Designing a minibinder for an RNA polymerase sigma factor

The target, a sigma factor sequence from Eubacteriales: MSEEIENITYFSKTDLLHEIILDEEKNALWNALRKLSDKKREVILLQYFAGFDQRKIAAVLQITPENVRILSYRAKKELKKLLGGERKL

The starting binder, 93 residues long: HLSREAVEELFRAIYFGYDPGPAAEEIEADGLSVVFLLEFPPGDERPEDADIKLAVPLAETDAEVYPITYEEYKKVLSFSDEEVIAFVEKLQQ

A model of the two together, with the target as the first chain:
Amino acid sequence: MSEEIENITYFSKTDLLHEIILDEEKNALWNALRKLSDKKREVILLQYFAGFDQRKIAAVLQITPENVRILSYRAKKELKKLLGGERKL
Amino acid sequence: HLSREAVEELFRAIYFGYDPGPAAEEIEADGLSVVFLLEFPPGDERPEDADIKLAVPLAETDAEVYPITYEEYKKVLSFSDEEVIAFVEKLQQ
């Protein structure tokens, strides 16, 4: 207990305890991402983990920017459902 | 592999609707899917000048896209299923 509190204090700078919590959340997110279609997953990975804007994603995937927006919207809606919907982080 | 910042941003977008880029909203009218793609002007600009498109998905990576006015967008939100379908059919002409 005392050591865990000290670790939280020290590792707020280095995020070690946050990383432990995120590992469990990362596993849930990864499992949800695996259930998406290939195109929905690709849009999410490019948008959030590669940091591409919609035009670049559209060029990479050879689809329209409007389709990128639709896929992103639908992917996030599906992820919310898979991750329990109404639960808070 | 997956950065903490990216994971956190995705969770915020999933639960709080904080998307990078323009908003989207999907409705269904008697089996017809319709997606509104909204881009509102930044800052104090008038919301009625928003760039709004109505998309009709035909396949996962294929959609018909029609510009609509803000007035039309507001009206369609209150339409019955029959009215939505008629509106889309008019756009498809």
């Amino acid at each position: 207990m005392s050591e865990e509190i000290e670790n939280i204090t020290y590792f707020s700078k280095t995020d070690l305890l946050h990383e432990i919590i995120l590992d469990e959340e990362k596993n849930a997110l990864w499992n949800a991402l695996r259930k998406l279609s290939d195109k929905k997953r690709e849009v999410i990975l490019l948008q959030y983990f590669a940091g591409f804007d919609q035009r670049k994603i559209a060029a990479v995937l050879q689809i329209t920017p409007e389709n990128v927006r639709i896929l992103s919207y639908r992917a996030k809606k599906e992820l919310k459902k898979l991750l329990g919907g109404e639960r808070k982080l | 592999h997956l950065s903490r910042e990216a994971v956190e941003e995705l969770f915020r977008a999933i639960y709080f609707g904080y998307d990078p880029g323009p908003a989207a909203e999907e409705i269904e009218a008697d089996g017809l899917s319709v997606v509104f793609l909204l881009e509102f002007p930044p800052g104090d600009e008038r919301p009625e000048d928003a760039d709004i498109k109505l998309a009709v998905p035909l396949a996962e990576t294929d959609a018909e896209v029609y510009p609509i006015t803000y007035e039309e967008y507001k009206k369609v939100l209150s339409f019955s299923d029959e009215e939505v379908i008629a509106f889309v059919e008019k756009l498809q002409q």

The site is mostly helical. The binder's first helix lies against target L29, I44, Y48, F49 and K76, while its strands meet the target stretch from E66 to R74. All structures and outcomes here are computed, not measured. Each step makes replacements in the working design, the best so far, and is compared with it.

Step 1. Does F16→D/A23→K weaken or strengthen association with the target?

Result: It is predicted to strengthen it. Neither position, in the first helix and first strand respectively, touches the target steadily before or after. Elsewhere, binder E8 gains a salt bridge to target R87, binder F11 packs against that arginine, and binder Y15 reaches target G85. The benefit may therefore be indirect. Both replacements enter the working design.

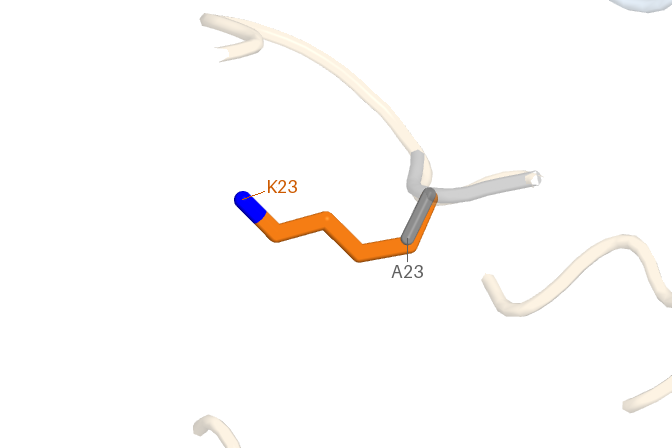
A23→K, with the old side chain gray and the new one orange; target residues, blue in these close-ups, are too distant to appear. These views use one predicted model apiece and draw its polar contacts as dashes; the discussion ignores those that don't recur across predictions.

Step 2. If F11→L/I14→V were built, would it beat the working design?

Result: Probably not; they are predicted to be about even. In the first helix, L11 keeps target E25, L29 and R87 but gives up L83, which binder Y15 picks up. V14 still meets target K76, L79 and K80. Smaller hydrophobic side chains apparently suffice, but the pair is not kept.

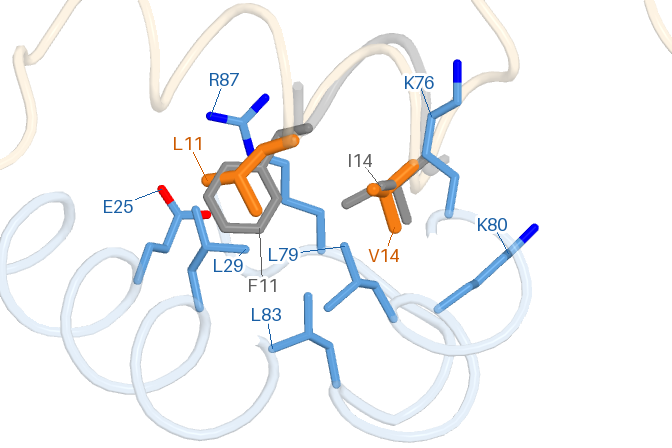
F11→L/I14→V with target E25, L29, K76, L79, K80, L83 and R87.

Step 3. Is S33→W/P57→W likely to harm binding?

Result: Yes, the predicted harm is large. On neighboring strands, P57 rested against target R74 and S33 grazed it; neither tryptophan makes steady contact. The binder shifts, losing the backbone hydrogen bond from its E26 to target Y73 and the contact of its V35 with target I70. The bulky rings may not fit the original arrangement.

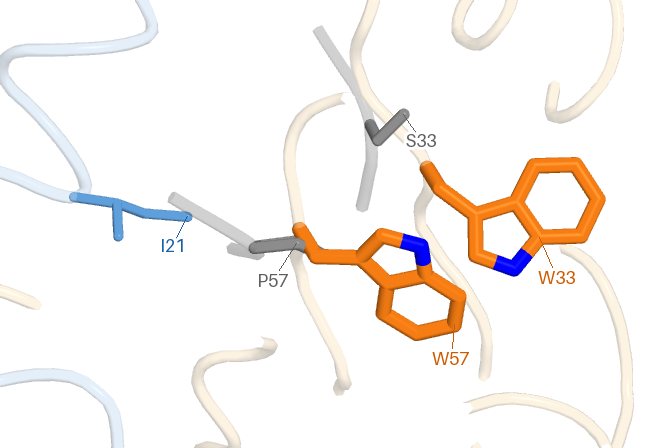
S33→W/P57→W near target I21, with the old binder laid onto the new pose.

Step 4. Is the effect of L10→M/E39→S on affinity positive, negative or null?

Result: Negative, in the model. Helix residue L10 sits among target L29, I44, Y48, F49 and K76. Methionine keeps all but K76, while binder V7 loses target F49. On the second strand, S39 hydrogen-bonds to target R69, which glutamate only brushed, yet the pair still falls short. Branched leucine may fit this hydrophobic patch better than flexible methionine.

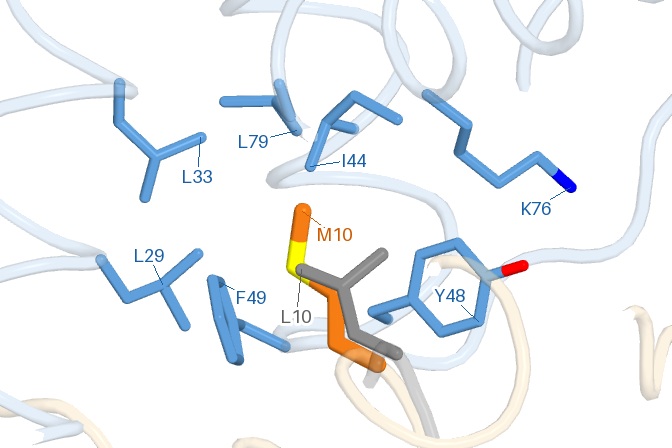
L10→M among target L29, I44, Y48, F49 and K76.

Step 5. What does A13→G/P22→Y do to affinity for the target?

Result: It raises predicted affinity. On the first strand, Y22 keeps proline's contact with target R69 and extends to Q54. Binder K23 gains a backbone hydrogen bond to target R69, and binder L37 gains target I70. In the helix, G13 retains only a faint touch on target Y48, and binder D19 loses its salt bridge to target K76. Tyrosine's broad ring plausibly helps seat the strand, though its effect is not isolated. Both replacements join the working design.

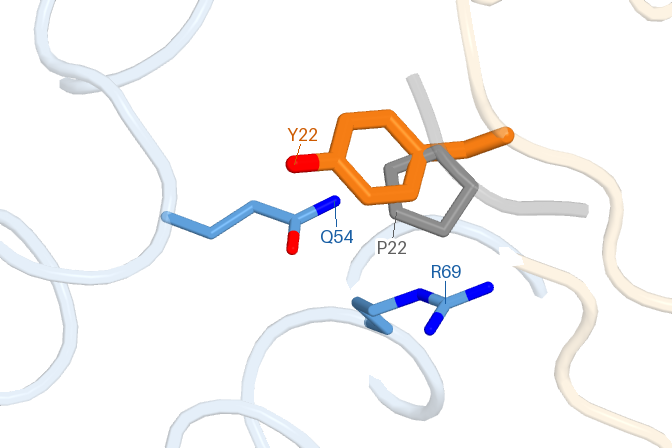
P22→Y beside target Q54 and R69.

Step 6. Does L37→F/A55→V tighten or loosen the association?

Result: It is predicted to loosen it greatly. On the second strand, L37 lay against target E66, R69 and I70; phenylalanine trades E66 for Y73. Third-strand position 55 only skims target I70 either way. The binder moves, and its E8 loses target R87. A rigid ring may fit poorly where leucine nestled.

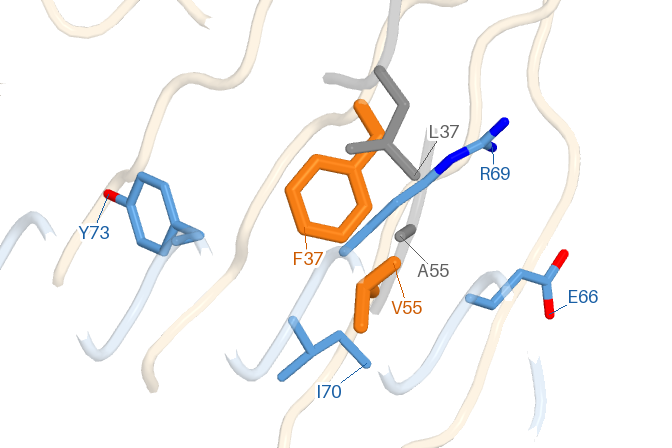
L37→F/A55→V with target E66, R69, I70 and Y73.

Step 7. Would F11→H/V65→E outperform the working design?

Result: Probably not; it is predicted to fall short. The more polar H11 leaves target E25, L29 and R87 for L89. On the fourth strand, E65 touches target E66 as valine did, but now puts two negative charges together. Lost hydrophobic packing and repulsion could each contribute.

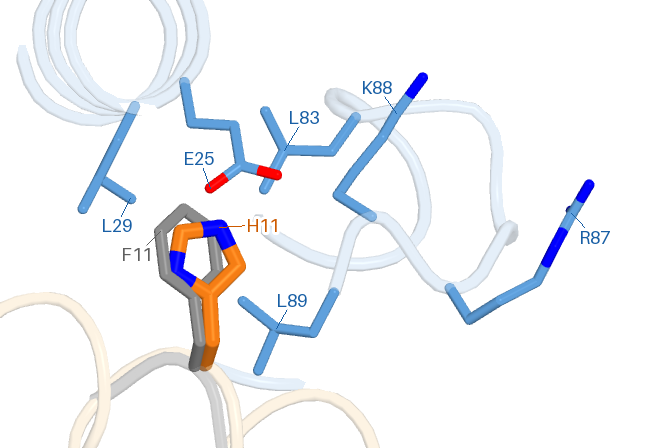
F11→H with target E25, L29, R87 and L89.

Step 8. Should L38→I/E60→D be expected to hurt binding?

Result: Yes, it is likely harmful. Strand residue I38 keeps the backbone hydrogen bond to target R69, and loop residue D60 still hydrogen-bonds to target S37 and touches L71. Binder Y15 loses target L83, but the contacts do little to explain the decline.

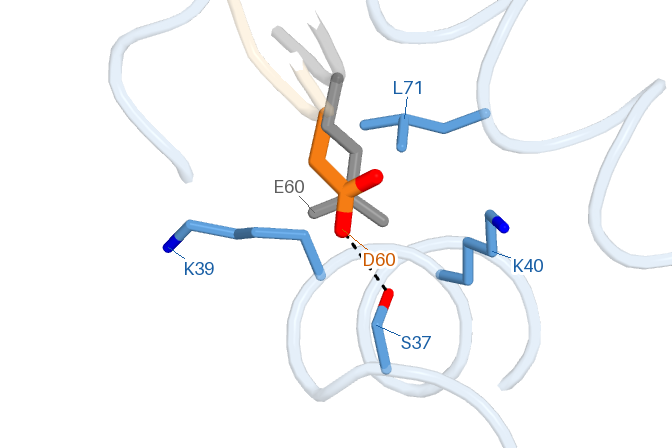
E60→D with target S37, K39, K40 and L71.

Step 9. Is the effect of E26→K/L37→I positive, negative or null?

Result: Strongly negative in the prediction, which finds no reliable bound arrangement. On the first strand, E26 lay against target Y73, hydrogen-bonded to it through the backbone and formed a salt bridge with R74. Lysine would presumably repel that arginine, while isoleucine reshapes the side chain facing target I70. The new contacts cannot be read.

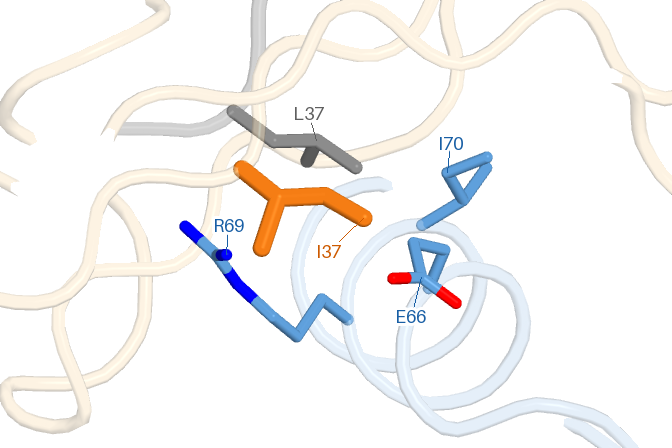
L37→I with target E66, R69 and I70, the variant laid onto the earlier design's pose.

Step 10. What does R4→K/D49→N do to affinity?

Result: It leaves predicted affinity about where it was. Near the start of the helix, K4 keeps target L22 but lacks arginine's hydrogen bond to H18, which suggests that bond is dispensable. Loop position 49 makes no lasting contact in either form. The working design stays.

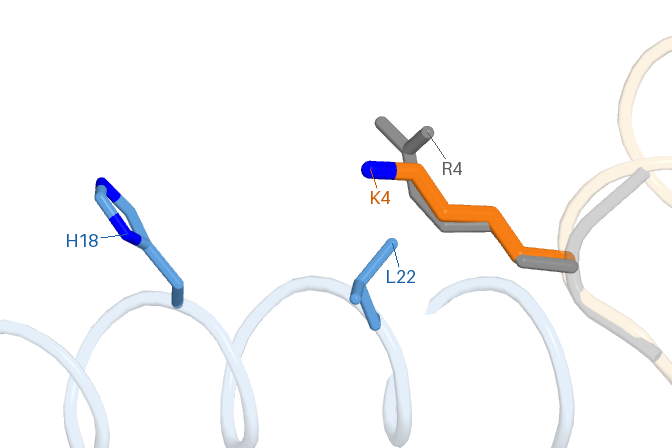
R4→K beside target H18 and L22.

Step 11. Does L10→D/Y22→K weaken or strengthen the association?

Result: The model says it weakens it. D10 withdraws from the hydrophobic patch, only grazing target Y48, and K22 keeps target R69 but loses Q54. The binder shifts, and its L2 and A6 leave target F49. A short, charged side chain is probably a poor substitute for leucine among these nonpolar groups.

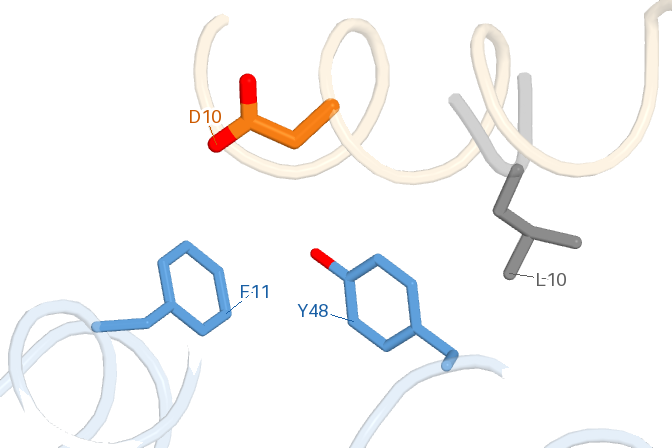
L10→D with target F11 and Y48, the old binder laid onto the new pose.

Step 12. If built, would L10→R/K23→I bind better than the working design?

Result: Probably not; it is predicted to fall far short. R10 hydrogen-bonds to the backbone of target Y48 but abandons leucine's packing, and binder A6 and V7 lose target F49 and K26 respectively. I23 preserves the backbone bond to target R69. Suspicion thus falls on position 10, where neither charge seems welcome.

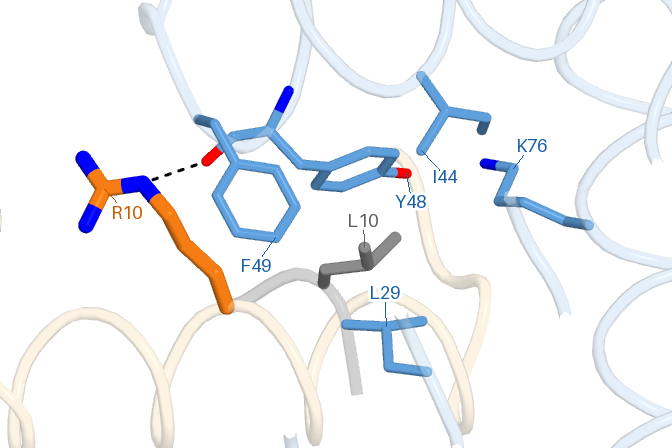
L10→R with target L29, I44, Y48, F49 and K76.

Step 13. Is E26→M/E39→D likely to be harmful?

Result: Yes, severely so in the model. M26 touches target Y73 and R74 but loses both the backbone hydrogen bond and the salt bridge. D39 gains a salt bridge to target R69, yet binder K23 loses its bond to that arginine and binder K53 comes near its like charge. Packing alone apparently cannot replace glutamate at position 26.

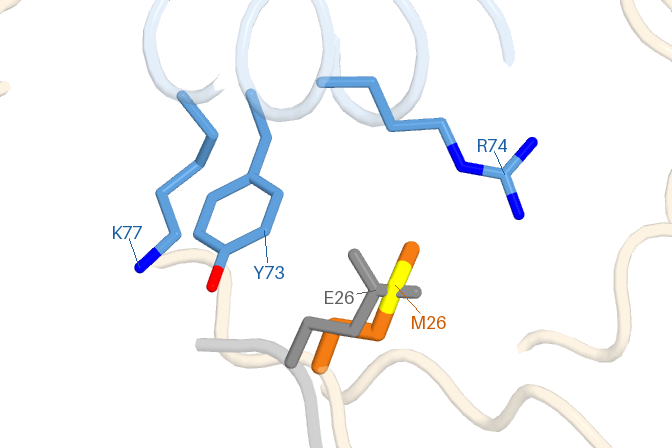
E26→M beside target Y73, R74 and K77.

Step 14. Is the effect of E26→Y/D62→W on affinity positive, negative or null?

Result: The predicted effect is strongly negative, and no trustworthy complex emerges. Tyrosine cannot supply the negative charge that paired with target R74. Tryptophan adds bulk on the fourth strand, where D62 just brushed target N67. Either could be responsible.

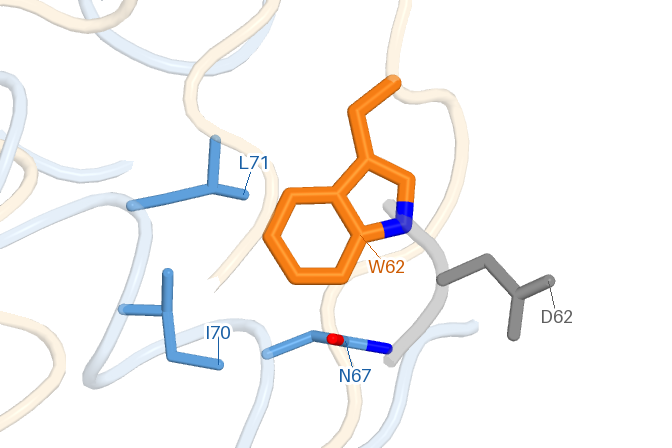
D62→W with target N67, I70 and L71, the variant laid onto the earlier design's pose.

Step 15. How does E8→V/L37→I change affinity?

Result: It reduces predicted affinity. In the helix, V8 escapes the like charge of target E25 but forfeits the salt bridge to R87, which binder D16 takes up. I37 keeps target E66 and R69 but loses I70, perhaps because it branches closer to the backbone. This milder decline with the same isoleucine suggests that E26→K contributed heavily in step 9.

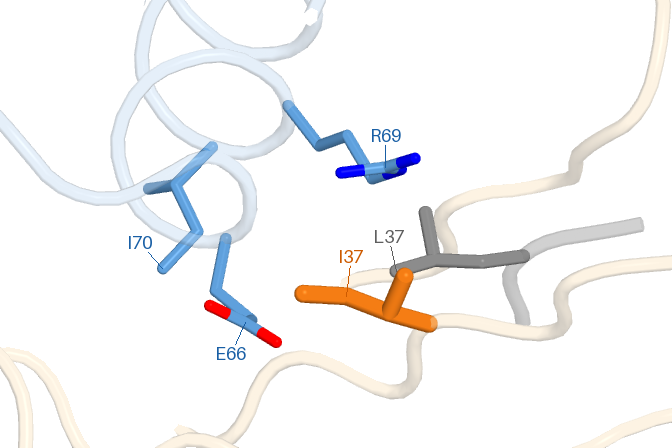
L37→I with target E66, R69 and I70.

Step 16. Does R4→P/E26→W strengthen or weaken the association?

Result: It is predicted to weaken it sharply, leaving the binder's placement uncertain. Proline cannot make arginine's hydrogen bond to target H18 and may disturb the helix. Tryptophan removes the acid facing target R74, a loss shared by every replacement tried at position 26.

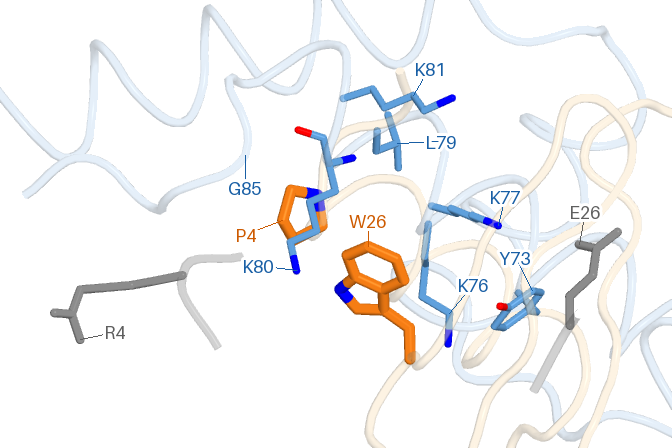
R4→P/E26→W with target Y73, K76, K77 and K80, the variant laid onto the earlier design's pose.

Step 17. Would Y15→M/L37→V beat the working design?

Result: Probably not; the predicted shortfall is large. Helix residue Y15 spread across target K80, L83, G85, E86 and R87, whereas methionine only skims K80 and R87. The shorter V37 hardly reaches target R69 and I70, and the binder shifts. Both positions seem to lose useful contact surface.

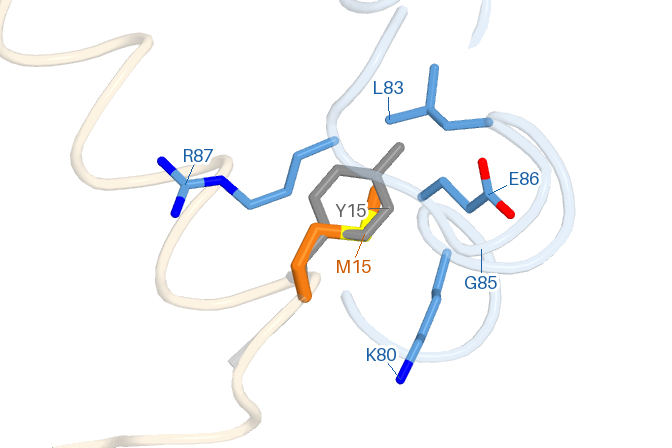
Y15→M with target K80, L83, G85, E86 and R87.

Step 18. Is L2→F/E25→Q likely to harm binding?

Result: No, it is likely neutral. In the opening loop, F2 covers target W30 and F49 as leucine did, though the backbone hydrogen bond to target K26 disappears. Binder strand position 25 remains at the fringe of target Y73. These edge positions appear tolerant, and the working design is unchanged.

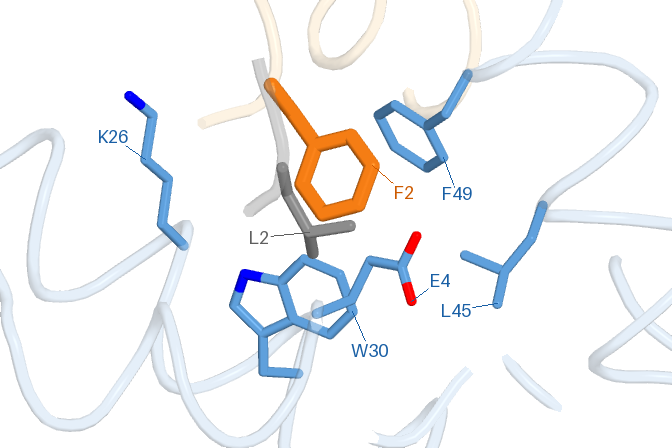
L2→F with target K26, W30 and F49.

The best design comes from step 5 and carries A13→G/F16→D/P22→Y/A23→K. Its modelled interface is confident, and it is predicted to bind far better than the starting binder.

Its sequence: HLSREAVEELFRGIYDGYDPGYKAEEIEADGLSVVFLLEFPPGDERPEDADIKLAVPLAETDAEVYPITYEEYKKVLSFSDEEVIAFVEKLQQ

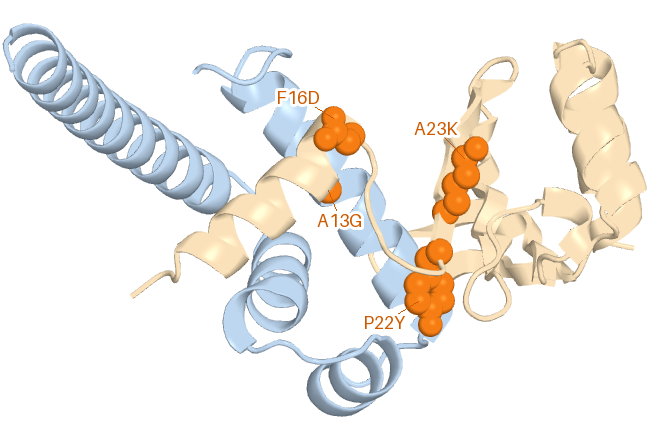
The whole final complex, with the target pale blue, the binder pale orange and side chains that differ from the start as orange spheres.

What does this target want from a binder? Because replacements came in pairs, preferences at single positions are inferences. Along the binder's helix, the predictions favor leucine at 10 for the patch around target L29, I44, Y48 and F49, hydrophobic side chains at 11 and 14, and tyrosine at 15 against target K80, L83 and R87. Along the strands, they favor glutamate at 26 for target Y73 and R74, leucine at 37 against target E66, R69 and I70, and tyrosine at 22 reaching target Q54, alongside G13. Binder positions 2, 4, 25 and 49 tolerate the modest changes tried.

The predictions argue against charge at binder position 10, losing the acid at 26, reshaping the leucine at 37, tryptophans at 33 and 57 together, and an acid at 65 beside target E66. A new polar contact does not appear to repay the loss of these established fits.